Interviewer: How does a nanobody grip a surface made mostly of strands, where acidic and basic side chains lie among hydrophobic ones? That is the problem posed by this DUF5405 domain-containing protein from Enterobacterales.

The target sequence is MIMEISIGDKYVITADQYQYVLQERKTKKEGKDAGGEYLSNIGYFPKLSQLIVRLCHLEVMTSDVQTLQAVEQHIARLSMEIETAFRSEVEVS

The starting nanobody is QVQLVESGGGLVQPGGSLRLSCAASGFSLIRYLPNWYRQVPGQGLEWVTSIYNSGNARYADSVKGRFTVSRDNPKSTVSLQMNSLKPEDTGVYYCMARDIYNPDDEHWGQGTQVTVSS

The predicted pose of the binder on its target:
């Protein structure tokens, strides 16, 4: 069983037997399969917490935010998307 | 050996419905990202939909609200429910599966014909 957790429309967290993988949804631009989706690997992490920190950093660095208020709003949105993803995919029983 | 086999195509009147199925054998579907493509007469292949293991689905604008994709990993199948069909939906529908970690590793089915005509 491969864990697969979507974070908003842009990111997917998967895991193999060794580590967590942060991936980004992308669209093929050329070839007979143009328009189709694939997952692009961003990074590999032994702990999920490390993946989450990297994701937060990546989102801030790549967004067009210019104020502390905008950064706070962006992180709050991302935190809610992460919480929603884990609540719907992971069961405690 | 690795195979994807589509089924469920046929002739239907405008406004009708069809359900396509794609059966995978020889590999584990859970490692893959299924896609549906279609070949409309006189055009190249057109991406229709993708379905992730989480159940998240993405659709081309031309089919949103009318088509629903699903996957059943234990049965190694992907399904495409097509409602409110239009003549422009006519074409050969292909199931394709791409490895989630190696996007160049892809498998294609043979296609199934869908004809929407009066």
């Amino acid at each position: 069983m491969i864990m697969e957790i979507s974070i908003g429309d842009k990111y997917v967290i998967t895991a193999d037997q060794y580590q967590y993988v942060l991936q980004e949804r992308k669209t093929k631009k050329e070839g007979k399969d143009a328009g189709g989706e694939y997952l692009s690997n961003i990074g590999y992490f032994p702990k999920l917490s490390q993946l989450i920190v990297r994701l937060c950093h990546l989102e801030v660095m790549t967004s067009d935010v210019q104020t502390l208020q905008a950064v706070e709003q962006h992180i709050a949105r991302l935190s809610m998307e992460i919480e929603t993803a884990f609540r719907s995919e992971v069961e405690v029983s | 050996q690795v195979q994807l086999v589509e089924s469920g195509g046929g002739l239907v009147q405008p406004g009708g419905s069809l359900r396509l199925s794609c059966a995978a054998s020889g590999f584990s579907l859970i490692r893959y990202l299924p896609n549906w493509y279609r070949q409309v007469p006189g055009q190249g292949l057109e991406w229709v939909t993708s379905i992730y293991n989480s159940g998240n689905a993405r659709y081309a604008d031309s089919v949103k609200g009318r088509f629903t994709v699903s996957r059943d990993n234990p049965k190694s199948t992907v399904s495409l429910q097509m409602n409110s069909l239009k003549p422009e939906d006519t074409g050969v529908y292909y199931c394709m599966a791409r490895d989630i970690y190696n996007p160049d590793d892809e498998h294609w089915g043979q296609g199934t014909q869908v004809t929407v005509s009066s």

Designer: It has to reconcile polar pairing with close packing. All structures and binding outcomes here are computed predictions, with nothing measured. Numbering runs sequentially along each chain, without an antibody scheme, and each mutant is compared with the parent sequence, the best so far.

Interviewer: Take the binder changes R to Y at position 31, Y to F at position 52 and D to A at position 104.

Designer: R31 in CDR1 rests against target I2, and D104 in CDR3 grazes target K28. Y52 in CDR2 packs against target R25 and L39 and hydrogen-bonds to E37. The mutant scores far below the parent, with no reliable pose. Phenylalanine lacks the bonding hydroxyl, but any of the three could be responsible.

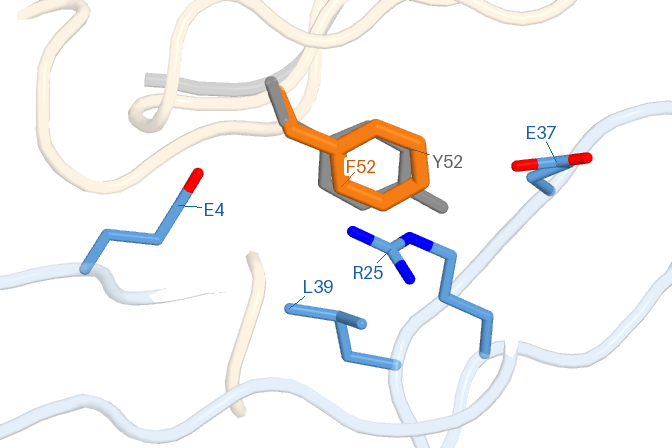
Y to F at position 52, overlaid on the parent's pose near target E4, R25, E37 and L39, with the old side chain gray, the new orange and the target blue. Only one of the repeated predictions is pictured each time, with dashes for its possible hydrogen bonds; some don't hold up in repeat predictions, and the text doesn't count them.

Interviewer: What about R to Y at position 31 with N to V at position 53?

Designer: R31 touches target I2, while N53 in CDR2 hydrogen-bonds to target E4 through both side chain and backbone. This pair scores below the parent. Its placement is uncertain, and the two effects cannot be separated.

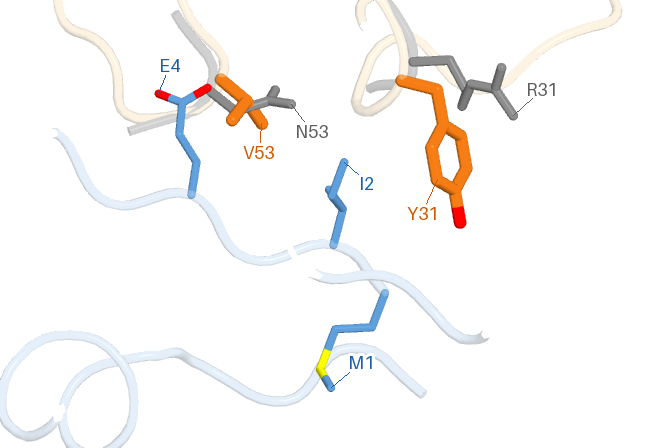
R to Y at position 31 and N to V at position 53, near target M1, I2 and E4.

Interviewer: And D to Y at position 104 alone?

Designer: D104 only brushes target K28, yet the mutant scores below the parent and has no dependable pose. An acid near that lysine may help, or the ring may fit poorly.

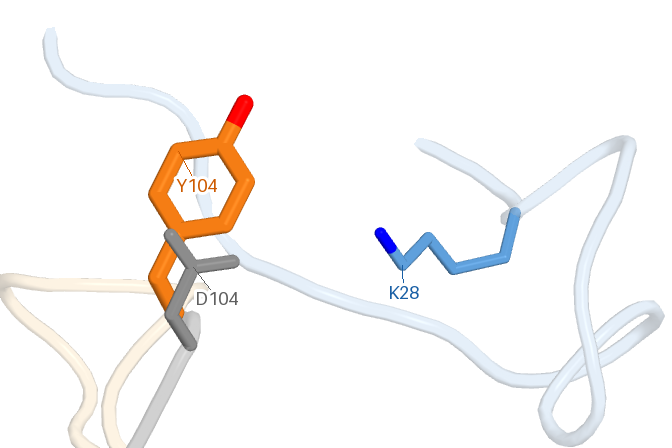
D to Y at position 104, beside target K28.

Interviewer: How does I to V at position 100 fare?

Designer: I100 in CDR3 packs against target L39, and its backbone bonds to target Q23. The mutant scores about level with the parent, which stays. Valine keeps both contacts, apparently offering enough hydrophobic surface, though binder L33 loses touch with target Y38.

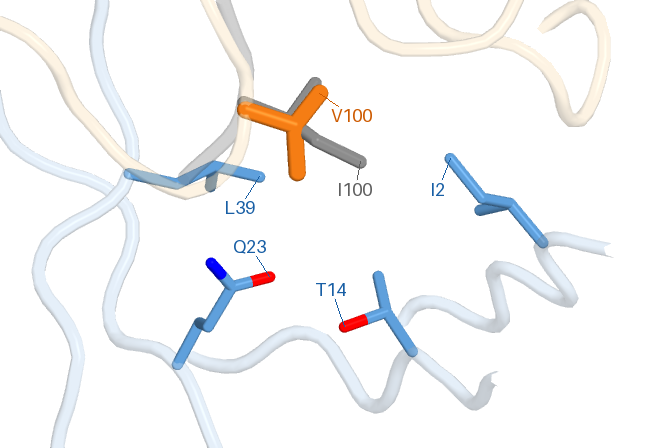
I to V at position 100, with target I2, T14, Q23 and L39.

Interviewer: Suppose we combine S to I at position 50 and Y to F at position 52.

Designer: Both CDR2 residues meet target E37, S50 by packing and Y52 by a hydrogen bond. The result scores below the parent, without a trustworthy pose. Removing two hydroxyls near a carboxylate may leave it poorly satisfied.

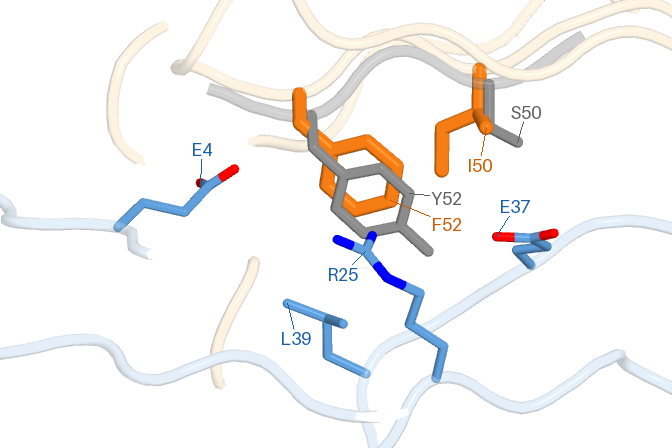
S to I at position 50 and Y to F at position 52, near target E4, R25, E37 and L39.

Interviewer: What happens with N to I at position 53?

Designer: N53 has its two kinds of hydrogen bond to target E4. The mutant scores much the same as the parent and is not kept. Isoleucine retains the backbone bond and packs against target I2 and E4, which plausibly offsets the missing amide.

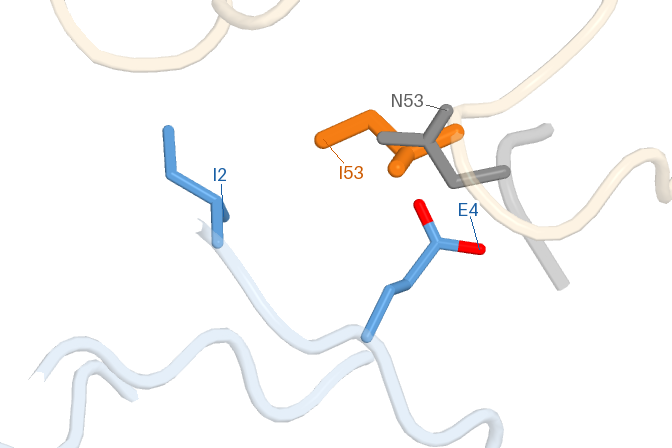
N to I at position 53, with target I2 and E4.

Interviewer: Consider N to E at position 35 with R to V at position 58.

Designer: N35 in CDR1 skims target G36 and E37, and R58 in CDR2 forms a salt bridge with that glutamate. Together the changes score far below the parent, and no clear pose emerges. Adding an acid while removing a base probably makes E37 an unwelcome neighbor.

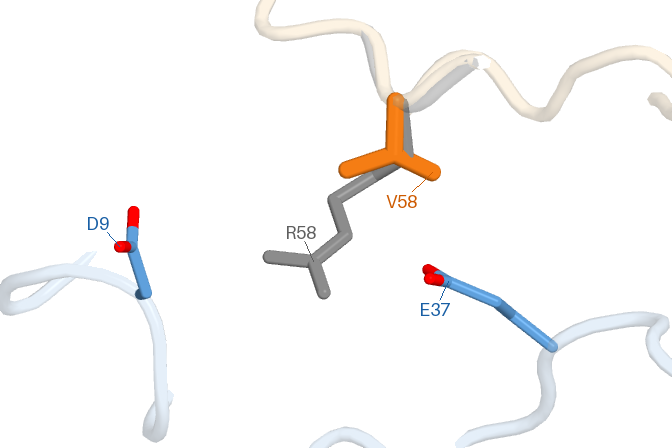
R to V at position 58, overlaid on the parent's pose near target D9 and E37.

Interviewer: And P to W at position 103?

Designer: P103 in CDR3 lies against target Y38. Tryptophan scores far below it, with no credible placement. The large ring may not fit, or the loop may need proline's rigidity.

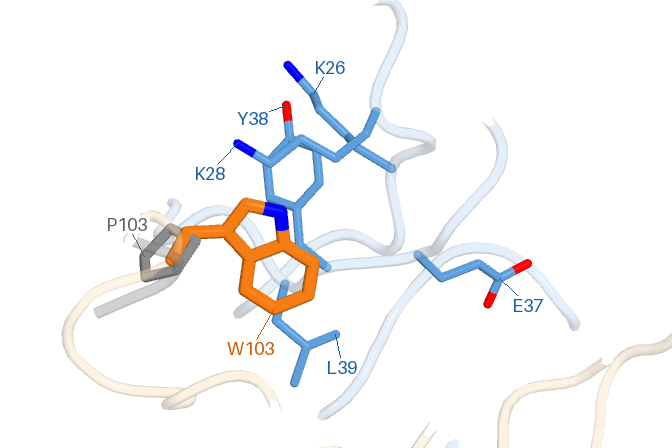
P to W at position 103, overlaid on the parent's pose near target K28, Y38 and L39.

Interviewer: What of Y to L at position 52, N to V at position 56 and R to V at position 98?

Designer: Y52 bonds to target E37, and N56 in CDR2 to target S6. R98 in CDR3 forms a salt bridge with target D33, bonds to the E37 backbone and packs against K28 and Y38. The mutant scores far below the parent and lacks a reliable pose. Losing the well-connected arginine is a plausible cause, though it is not isolated.

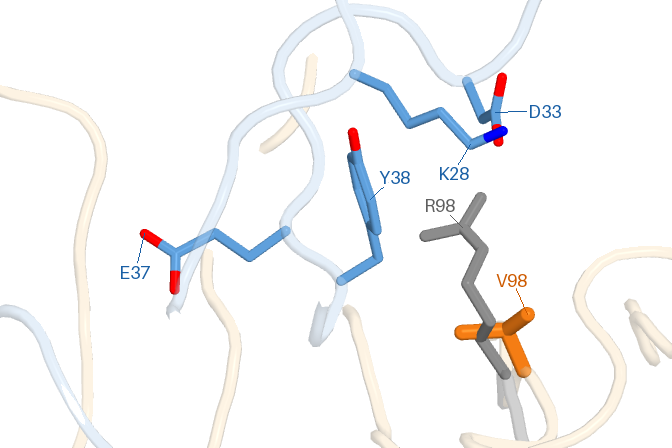
R to V at position 98, overlaid on the parent's pose near target K28, D33, E37 and Y38.

Interviewer: Take N to V at position 53, N to V at position 56 and D to H at position 99.

Designer: N53 bonds to target E4 and N56 to target S6, while D99 in CDR3 has no stable contact. This mutant scores above the parent sequence and replaces it. V53 packs against target I2 and E4, V56 grazes S6 and R25, and H99 makes no lasting contact. Binder S54 gains packing against target E4, while R98 loses several contacts. The contacts do not clearly explain the gain, and no single change earns the credit.

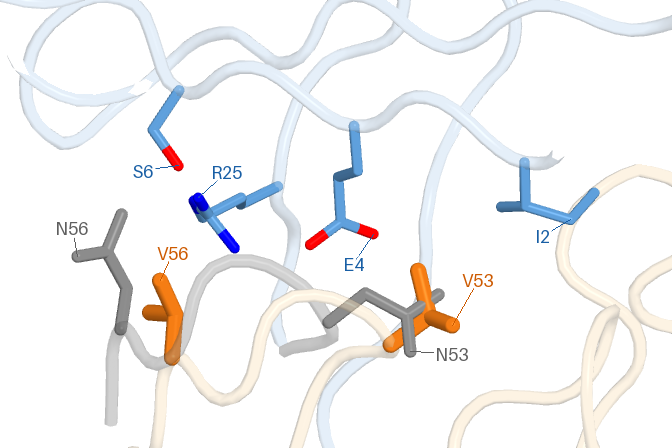
N to V at positions 53 and 56, with target I2, E4, S6 and R25.

Interviewer: How about S to P at position 54, V to T at position 56 and R to K at position 58?

Designer: S54 in CDR2 bonds to target E4 through backbone and side chain. V56 lightly touches target S6 and R25, and R58 lies against target E37, near the like-charged R25. The combination scores far below the new parent, its pose unresolved. Proline has neither a backbone NH nor a hydroxyl, which could undo the pairing with E4.

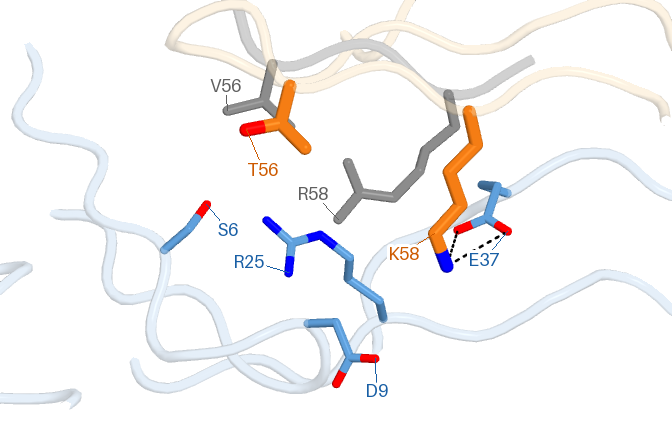
V to T at position 56 and R to K at position 58, near target S6, D9, R25 and E37.

Interviewer: And S to H at position 54 with R to T at position 58?

Designer: These residues meet target E4 and E37 respectively. The mutant scores far below the parent, with no convincing pose. Disturbing the partners of both glutamates may be too costly.

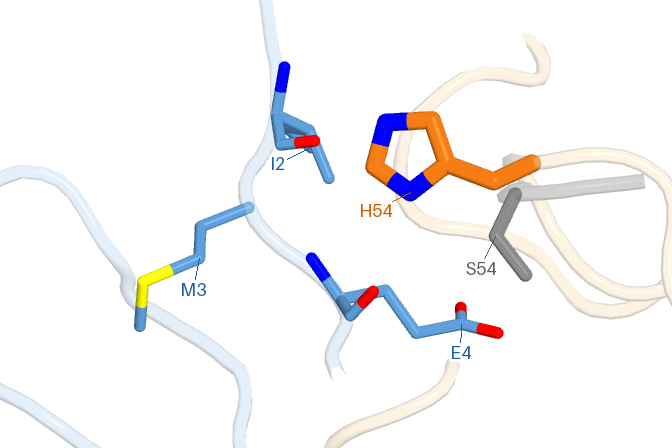
S to H at position 54, beside target I2, M3 and E4.

Interviewer: What do S to N at position 50 and Y to S at position 101 do?

Designer: S50 touches target E37. Y101 in CDR3 packs against target V21 and Q23, bonds to T14, and reaches N41 through its backbone. The pair scores far below the parent and cannot be placed reliably. Serine probably cannot cover the ring's patch, though position 50 may contribute.

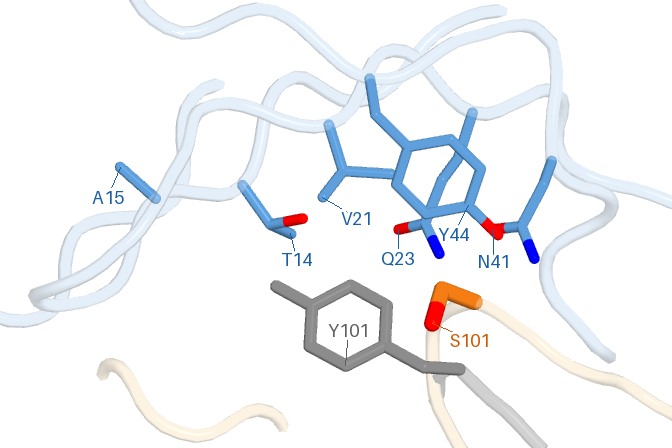
Y to S at position 101, with target T14, V21, Q23 and N41.

Interviewer: Consider Y to M at position 52.

Designer: Y52 now packs against target E4, R25 and L39 and bonds to E37. Methionine scores above it and is carried forward. It keeps that packing and reaches target V12, while binder S50 picks up a hydrogen bond to target E37. A flexible hydrophobic chain seems to fit better, and the tyrosine hydroxyl is evidently dispensable.

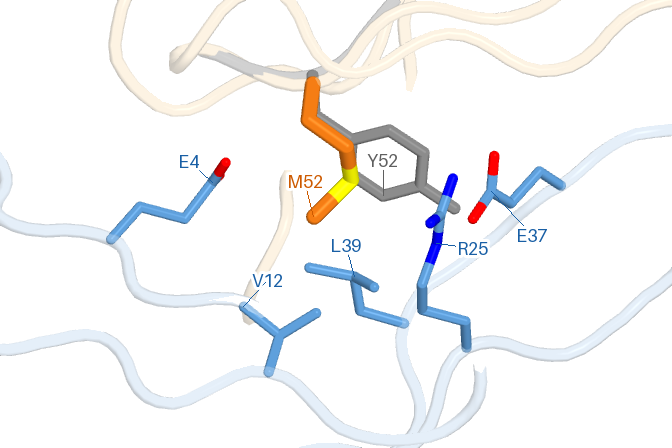
Y to M at position 52, with target E4, V12, R25, E37 and L39.

Interviewer: What about P to V at position 34 with M to L at position 52?

Designer: P34 in CDR1 has no persistent contact, and M52 touches target E4, V12, R25 and L39. Scoring above the parent, this mutant takes its place. L52 keeps only E4 and R25, and V34 has no steady partner. Binder N35 gains packing against target G36, while binder Y37 loses its bond to that glycine. CDR1 may settle differently, but the contacts leave the cause open.

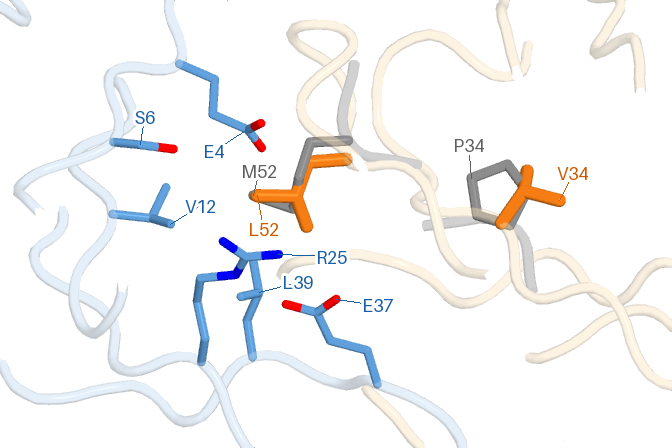
P to V at position 34 and M to L at position 52, with target E4, V12, R25, E37 and L39.

Interviewer: And I to A at position 100?

Designer: I100 still meets target L39 and Q23. The mutant scores below the parent. Alanine keeps the backbone bond to Q23 but loses L39, and binder R58 loses its salt bridge to target E37. Since valine is tolerated, alanine is probably just too short.

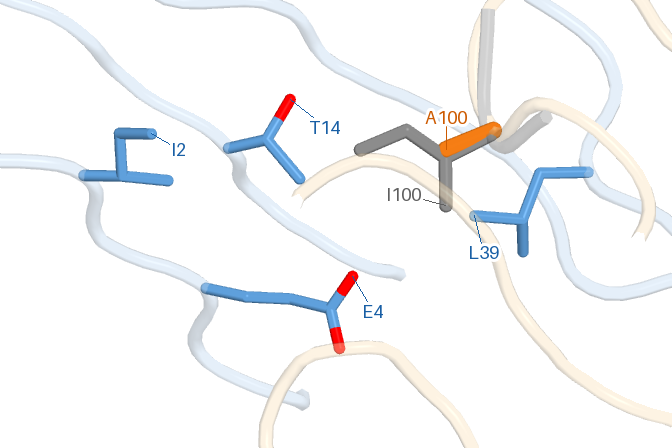
I to A at position 100, with target I2, E4, T14 and L39.

Interviewer: Take I to F at position 30, L to K at position 52 and V to T at position 53.

Designer: I30 in CDR1 grazes target I2, L52 packs against target E4 and R25, and V53 packs against and backbone-bonds to that E4. The mutant scores far below the parent, with no secure pose. Lysine beside target R25 may be repelled, though the other changes could matter too.

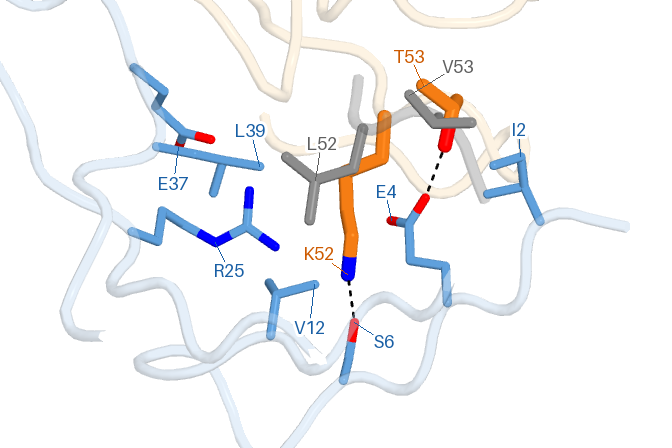
L to K at position 52 and V to T at position 53, near target E4, V12, R25 and E37.

Interviewer: Which design comes out best?

Designer: The one carrying V34, L52, V53, V56 and H99. It scores far above the start, and its predicted interface is moderately confident.

Its sequence is QVQLVESGGGLVQPGGSLRLSCAASGFSLIRYLVNWYRQVPGQGLEWVTSILVSGVARYADSVKGRFTVSRDNPKSTVSLQMNSLKPEDTGVYYCMARHIYNPDDEHWGQGTQVTVSS

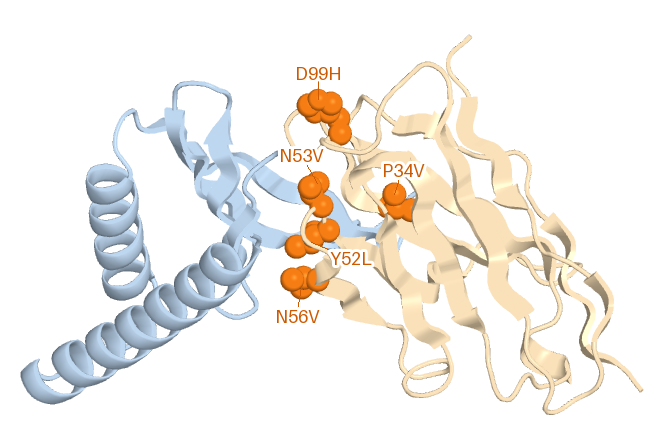
The final complex, with the target pale blue, the binder pale orange and side chains differing from the start as orange spheres.

Interviewer: So what does this target want from a binder?

Designer: The predictions favor polar partners for its acids: binder S54 for target E4, S50 and R58 for target E37, and R98 for target D33. Beside these, they favor leucine or methionine at binder position 52 and accept a branched hydrophobic residue at 53.

In CDR3 they favor isoleucine or valine at 100 against target L39, tyrosine at 101 over target T14, V21 and Q23, and proline at 103 against target Y38. Framework Y37, W47 and W108, never varied, cover the target stretch from K32 to G36.

They argue against alanine at 100, tryptophan at 103 and tyrosine at 104. Replacing R31, S50, S54, R58, R98 or Y101 also looks risky, though that evidence comes only from combined changes.